A proline in one of the target's strands sits where a methionine and two tyrosines of the binder converge. The target is a C-type lysozyme inhibitor domain-containing protein from Allofrancisella, and the binder is a helical minibinder of 73 residues. Every structure and binding outcome here is computed, not measured.

Target sequence: MRKIKCLSIYFLLFIYACLECYSYALDVEKDAQSIFVDNKKEEIILTFYSLSDKSLSFIKLIYQGKEYTLPQVVSADGARFDDGRDIAIWLKGDRLYLDKNNQTFQRKEFFLDTSK

Starting binder: SSDLDALLEASEDSKAFGRDLIRMAKRYAKKYKDKGKEKSKQYRAYRKLYEAARKLFIQKYGKEEFEKVEKED

Computed backbone of the complex, before any changes:
Amino acid sequence: MRKIKCLSIYFLLFIYACLECYSYALDVEKDAQSIFVDNKKEEIILTFYSLSDKSLSFIKLIYQGKEYTLPQVVSADGARFDDGRDIAIWLKGDRLYLDKNNQTFQRKEFFLDTSK
Amino acid sequence: SSDLDALLEASEDSKAFGRDLIRMAKRYAKKYKDKGKEKSKQYRAYRKLYEAARKLFIQKYGKEEFEKVEKED
Repeated sequence: MRKIKCLSIYFLLFIYACLECYSYALDVEKDAQSIFVDNKKEEIILTFYSLSDKSLSFIKLIYQGKEYTLPQVVSADGARFDDGRDIAIWLKGDRLYLDKNNQTFQRKEFFLDTSK
Repeated sequence: SSDLDALLEASEDSKAFGRDLIRMAKRYAKKYKDKGKEKSKQYRAYRKLYEAARKLFIQKYGKEEFEKVEKED
């Protein structure tokens, strides 16, 4: 039987408690807000959020008086946010493409509103 | 940096936003878990967001309201 090194059980409990506190501390940052409009003057309001450690980005999307929360998902080009159920958007440049109810051939196009 | 509590208070409907965060985080954490990616950075981020949002939701609205959020998901 060999003892190589023993950390005090109290020191280990303290370290574990500190790790648990750190693991549950979370900062969510509001990065930006943008408004997109279509040719019929309908609006999409996006608010961009991220975790402070940059491990995750998501948006709040307001469209037709409804709110959606969409995480960022993998995209080869531009940025895609998808709730995995009803709605997704694809952002590229100053364009937003909206897919609702998995009807991709009827995708709606919106343009960034730069007015203030 | 902003606290999650401050973010929820800035929302026009903070209860609905908190519910949506909880459901999103749980849904995507499960998605990664079902794919065997429990050690991924994304899984850990969703789990961490879920636990923080759950804690704040219960603190603000009570455990009974949180259980309603969980039953619909």

That proline is P71, met by M24 and Y28 from the binder's second helix and Y46 from its third. Nearby, the binder's F17 and L21 rest on the target's Y49 and F58 respectively. Each mutant is compared with the parent, the best design so far.

Is the E51Y mutant a weaker or stronger partner for the target? Neither, by prediction, so the parent stays. Neither side chain holds a steady target contact from this third-helix position. The pose shifts: binder L49 gains the target's L51, L56 and F58, while binder L4 and L7 lose their packing. Gains and losses may cancel.

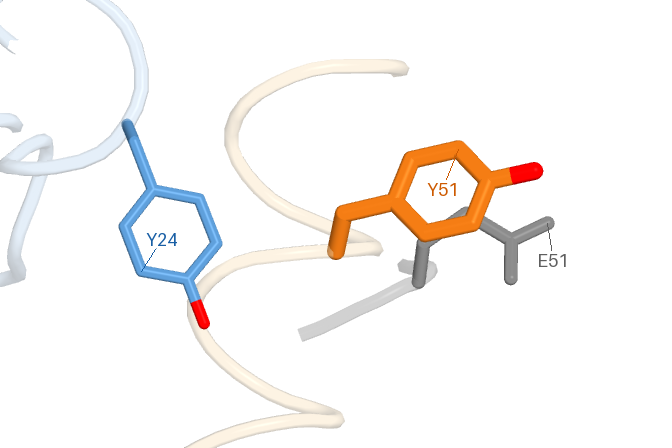
E51Y near the target's Y24, with the old side chain gray, the new one orange and the target's residues blue. The close-ups each come from a single predicted structure, whose polar contacts are dashed; the text follows the consensus of the predictions, so the two can differ.

Which binds more strongly, the parent or a mutant with M24Y and Y28F? The parent is predicted to, and the mutant has no reliable pose. Binder M24 lies against the target's F58, T69 and P71, where a rigid ring may fit less well than flexible methionine. Phenylalanine at 28 lacks the hydroxyl that can hydrogen-bond to the target's backbone at D82 and G84. Either change could be responsible.

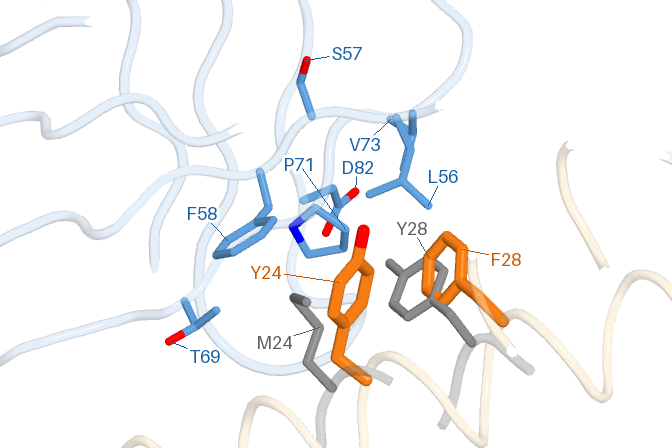
M24Y and Y28F with target residues including F58, T69, P71, V73 and D82.

Does Y28L alone increase binding, decrease it or leave it unchanged? Predicted binding decreases, and the mutant cannot be placed with confidence. The parent's tyrosine covers the target's P71, V73 and D83 while making those backbone hydrogen bonds. Leucine is hydrophobic too, but presumably cannot replace both a flat ring and a polar tip.

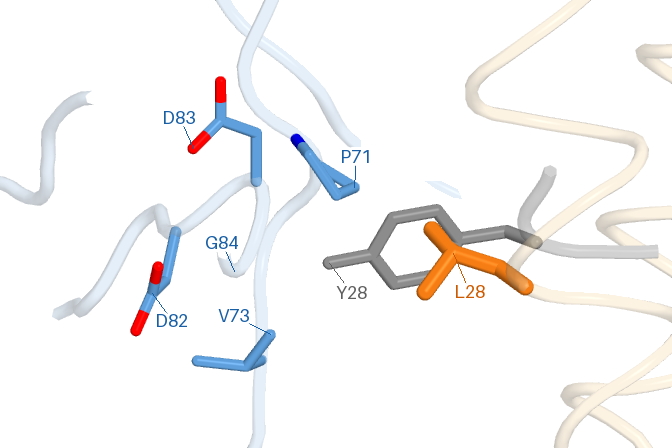
Y28L with the target's P71, V73, D82, D83 and G84.

Is binding preserved with S2I? It is preserved and greatly improved in the prediction, making this mutant the parent. Serine, in the binder's opening loop, only grazes the target's D27, V28 and E29. Isoleucine forms a backbone-to-backbone hydrogen bond with V28, and binder L4 adds another with the target's L26, moving its packing from V28 to L26. Because these bonds use the main chain, the beta-branched side chain probably helps by favoring an extended shape that can pair with the target.

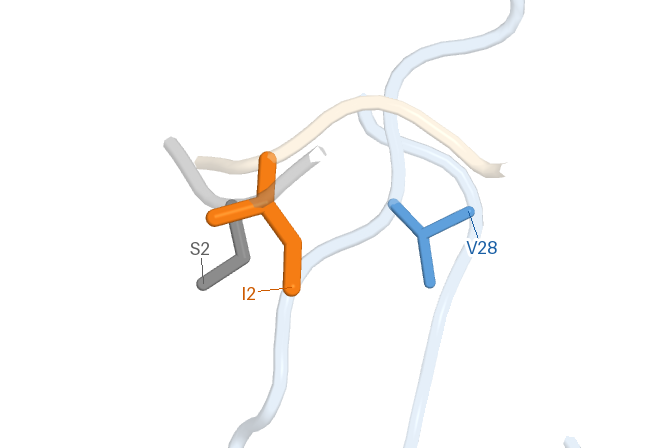
S2I beside the target's V28.

Does D20K retain, exceed or fall short of the parent's binding? It falls far short in the model, with no dependable pose. The second-helix aspartate lightly brushes the target's E67 and T69. A positive charge near E67 sounds attractive, but lysine may be too long for this spot; the contacts do not settle the cause.

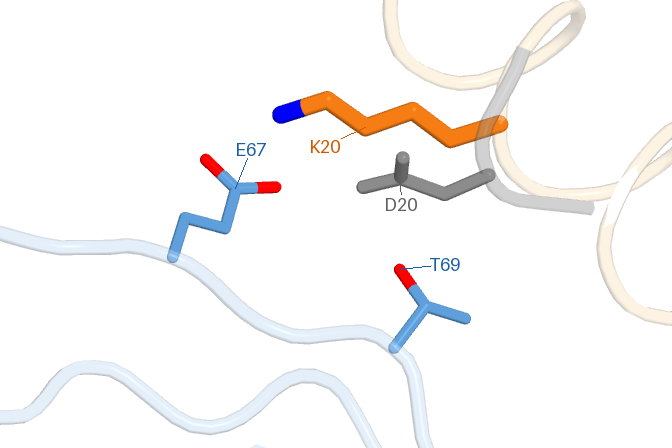
D20K with the target's E67 and T69.

Will the target be bound less tightly after I2R and D3E? Yes, less tightly, as computed. Neither new residue keeps a steady target contact. The backbone bonds to the target's V28 and L26 disappear, along with the packing of binder L4 on L26 and binder L7 on V28. Losing the branched residue at 2 could explain this, though D3E is not ruled out.

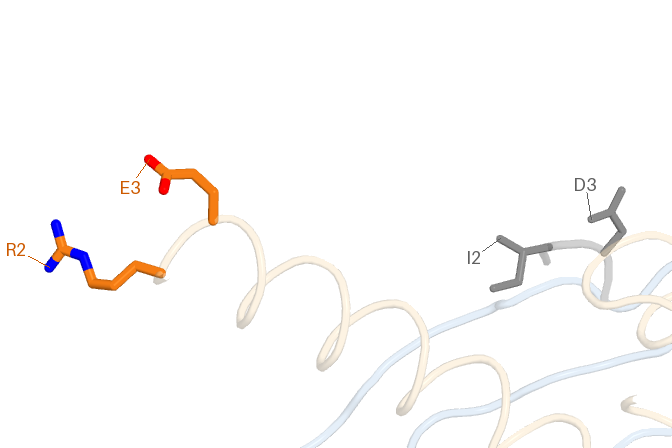
I2R and D3E, with the old binder laid onto the new pose and no target residue close enough to draw.

Do I2D and R47A together make a weaker or stronger partner? A much weaker one is predicted, and its position on the target is uncertain. Aspartate removes the branching beside the target's V28 and brings negative charge near its D27 and E29, a plausible penalty. Binder R47 has no steady target contact, but it might support the third helix, so the blame cannot be assigned.

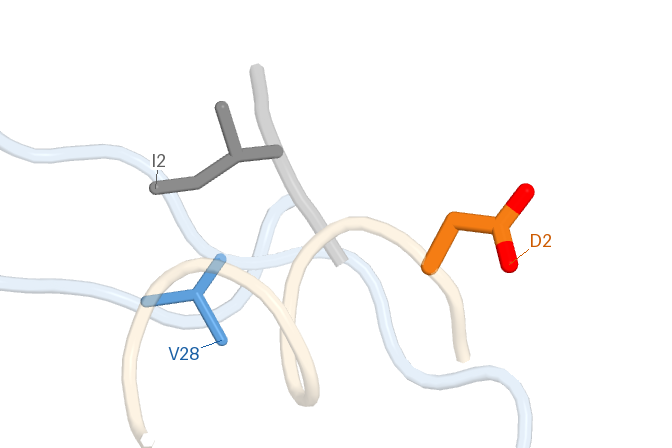
I2D beside the target's V28, with the mutant laid onto the parent's pose.

How does a mutant with L49F and K55L rank against the parent? The parent is predicted to bind far more strongly, and no convincing pose emerges for the mutant. In the third helix, L49 rests on the target's L26 and K55 on its Y24. Phenylalanine may crowd the first site, while leucine gives up reach and charge at the second. Their effects are not separated.

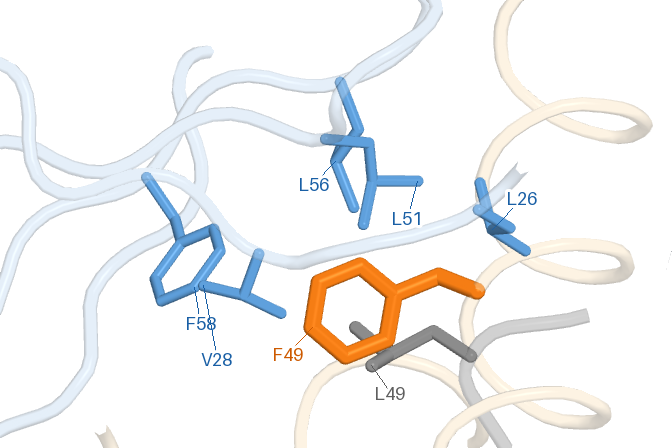
L49F among the target's L26, V28, L51, L56 and F58.

Is binding increased, decreased or unchanged by L56G with Q59H? It is sharply decreased in the prediction, leaving no trustworthy pose. Neither of these binder positions steadily touches the target in the parent, so the contacts offer no explanation. Glycine tends to destabilize helices and might loosen the third one.

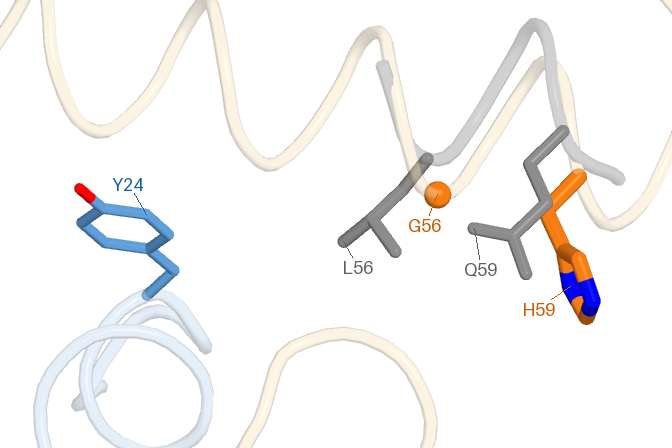
L56G and Q59H near the target's Y24.

Does binding survive L21V? No, the model shows a large reduction and no secure placement. Binder L21 reaches from the second helix to the target's F58. Valine is one carbon shorter and less comfortable in a helix, so it may leave a gap against that ring or disturb the helix.

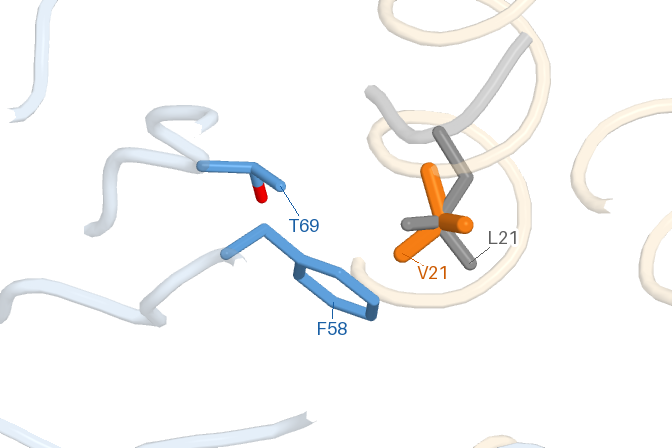
L21V with the target's F58 and T69.

Does L7G match, surpass or fall below the parent? Its predicted binding falls far below. Leucine in the first helix nestles against the target's V28 and Y49, whereas glycine holds no steady contact. The pose shifts, and binder I2 and L4 lose their backbone bonds. A salt bridge from binder K48 to target D53 and packing of binder L49 on target L56 appear, but do not compensate. L7 seems to anchor the whole N-terminal segment.

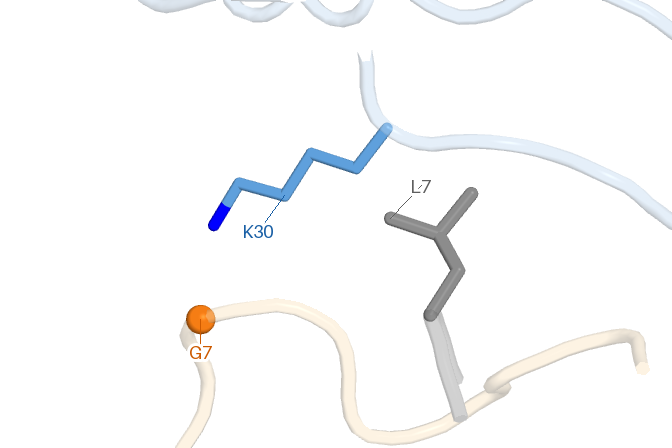
L7G near the target's K30, with the old binder laid onto the new pose.

Will A45M with L49V loosen the hold on the target? Yes, considerably, according to the prediction, which finds no confident arrangement. Binder A45 sits against the target's S55, where methionine may lack room, and valine at 49 may fall short of the target's L26. Both larger and smaller replacements for binder L49 have now fared poorly, though always alongside another change.

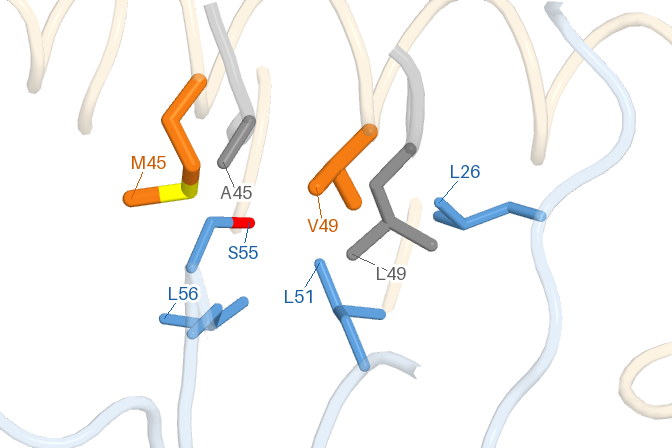
A45M and L49V with the target's L26, L51, S55 and L56.

Is Q42K a weaker or stronger partner? Much stronger, by prediction, and it becomes the parent. Glutamine in the third helix has no steady target contact, but lysine hydrogen-bonds to the backbone of the target's S55. Its longer side chain probably brings a charged donor within reach of a carbonyl in that loop.

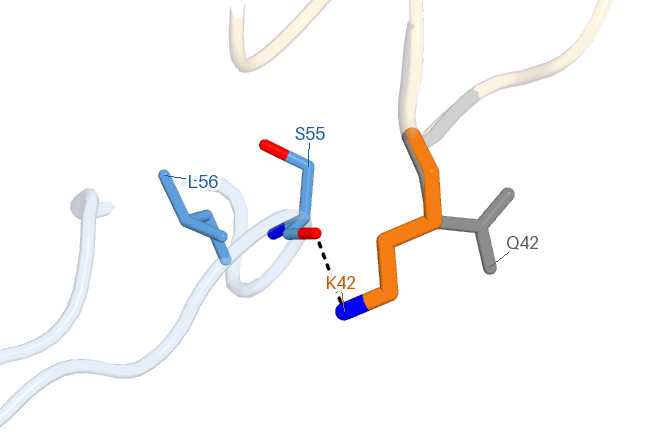
Q42K with the target's S55 and L56.

Which ranks higher, the parent or a mutant with I2T and D20N? The mutant is predicted to bind more strongly and takes over as parent. Threonine, also beta-branched, keeps the backbone bond with the target's V28. Asparagine removes a negative charge close to the target's E67 and hydrogen-bonds to its backbone. Binder F17 gains a hydrogen bond to E67 and packing on F58, while binder L21 gains T69. The new contacts point toward D20N, but neither change is tested alone.

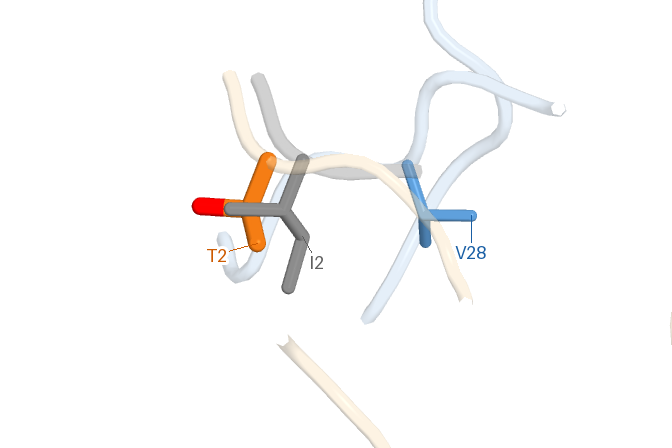
I2T beside the target's V28.

Do D3P and K55Q raise binding, lower it or leave it alone? Computed binding is essentially unchanged, so the parent remains. Proline skims the target's L26 and D27 just as aspartate does. Glutamine loses the lysine's contact with the target's Y24, and binder E51 loses its own. That packing appears dispensable, unless the proline offsets its loss.

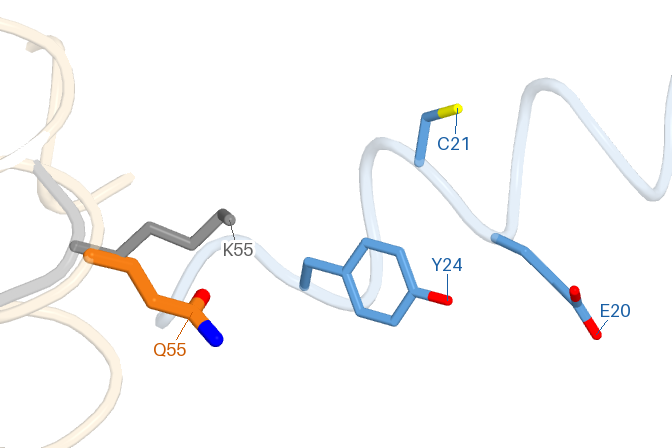
K55Q with the target's E20, C21 and Y24.

Is binding preserved with S1A? Yes, essentially preserved in the model, and the change is not kept. The binder's terminal serine lies against the target's E29, while alanine only brushes D27, V28, E29 and S52. The serine's contact seems to contribute little.

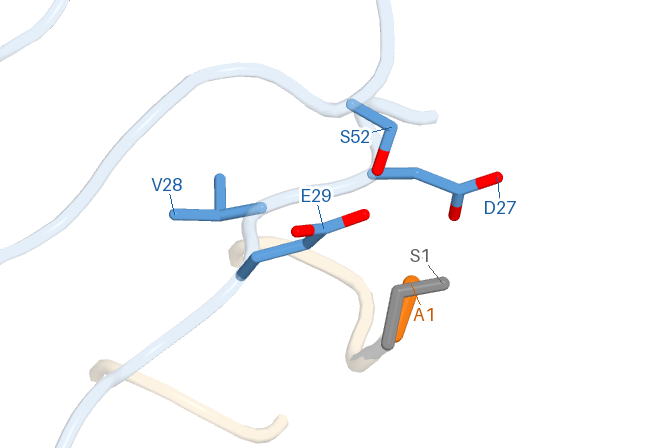
S1A with the target's D27, V28, E29 and S52.

The best design overall carries S2T, D20N and Q42K relative to the start. It has a confidently modelled interface and is predicted to bind far better than the starting binder.

Final binder: STDLDALLEASEDSKAFGRNLIRMAKRYAKKYKDKGKEKSKKYRAYRKLYEAARKLFIQKYGKEEFEKVEKED

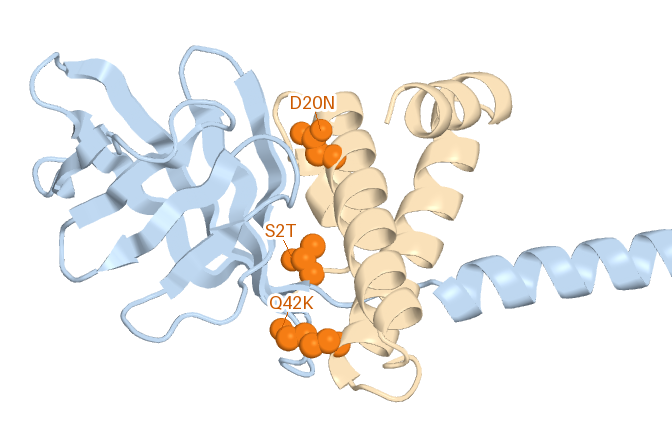
The final complex, with the target pale blue, the binder pale orange and the side chains that differ from the start as orange spheres.

For this target, the predictions favor hydrophobic packing bordered by hydrogen bonds to its backbone. They favor leucine at binder positions 7 and 21, against the target's V28 and Y49 and its F58 and T69, and tyrosine at 28, covering P71 and bonding to D82 and G84. Binder L4, F17, M24, Y46 and L49 fill out the packing, though none is tested alone. At the edges, they favor beta-branched isoleucine or threonine at 2 for pairing with the target's V28, lysine at 42 for its S55, and probably neutral asparagine at 20 for its E67.

The predictions argue against shortening L7 or L21, replacing Y28, or putting lysine at 20. With less certainty, because the changes come in pairs, they also disfavor a charge at 2, extra bulk at 24 or 45, resizing L49, and glycine at 56. Binder positions 1, 3, 51 and 55 appear more forgiving.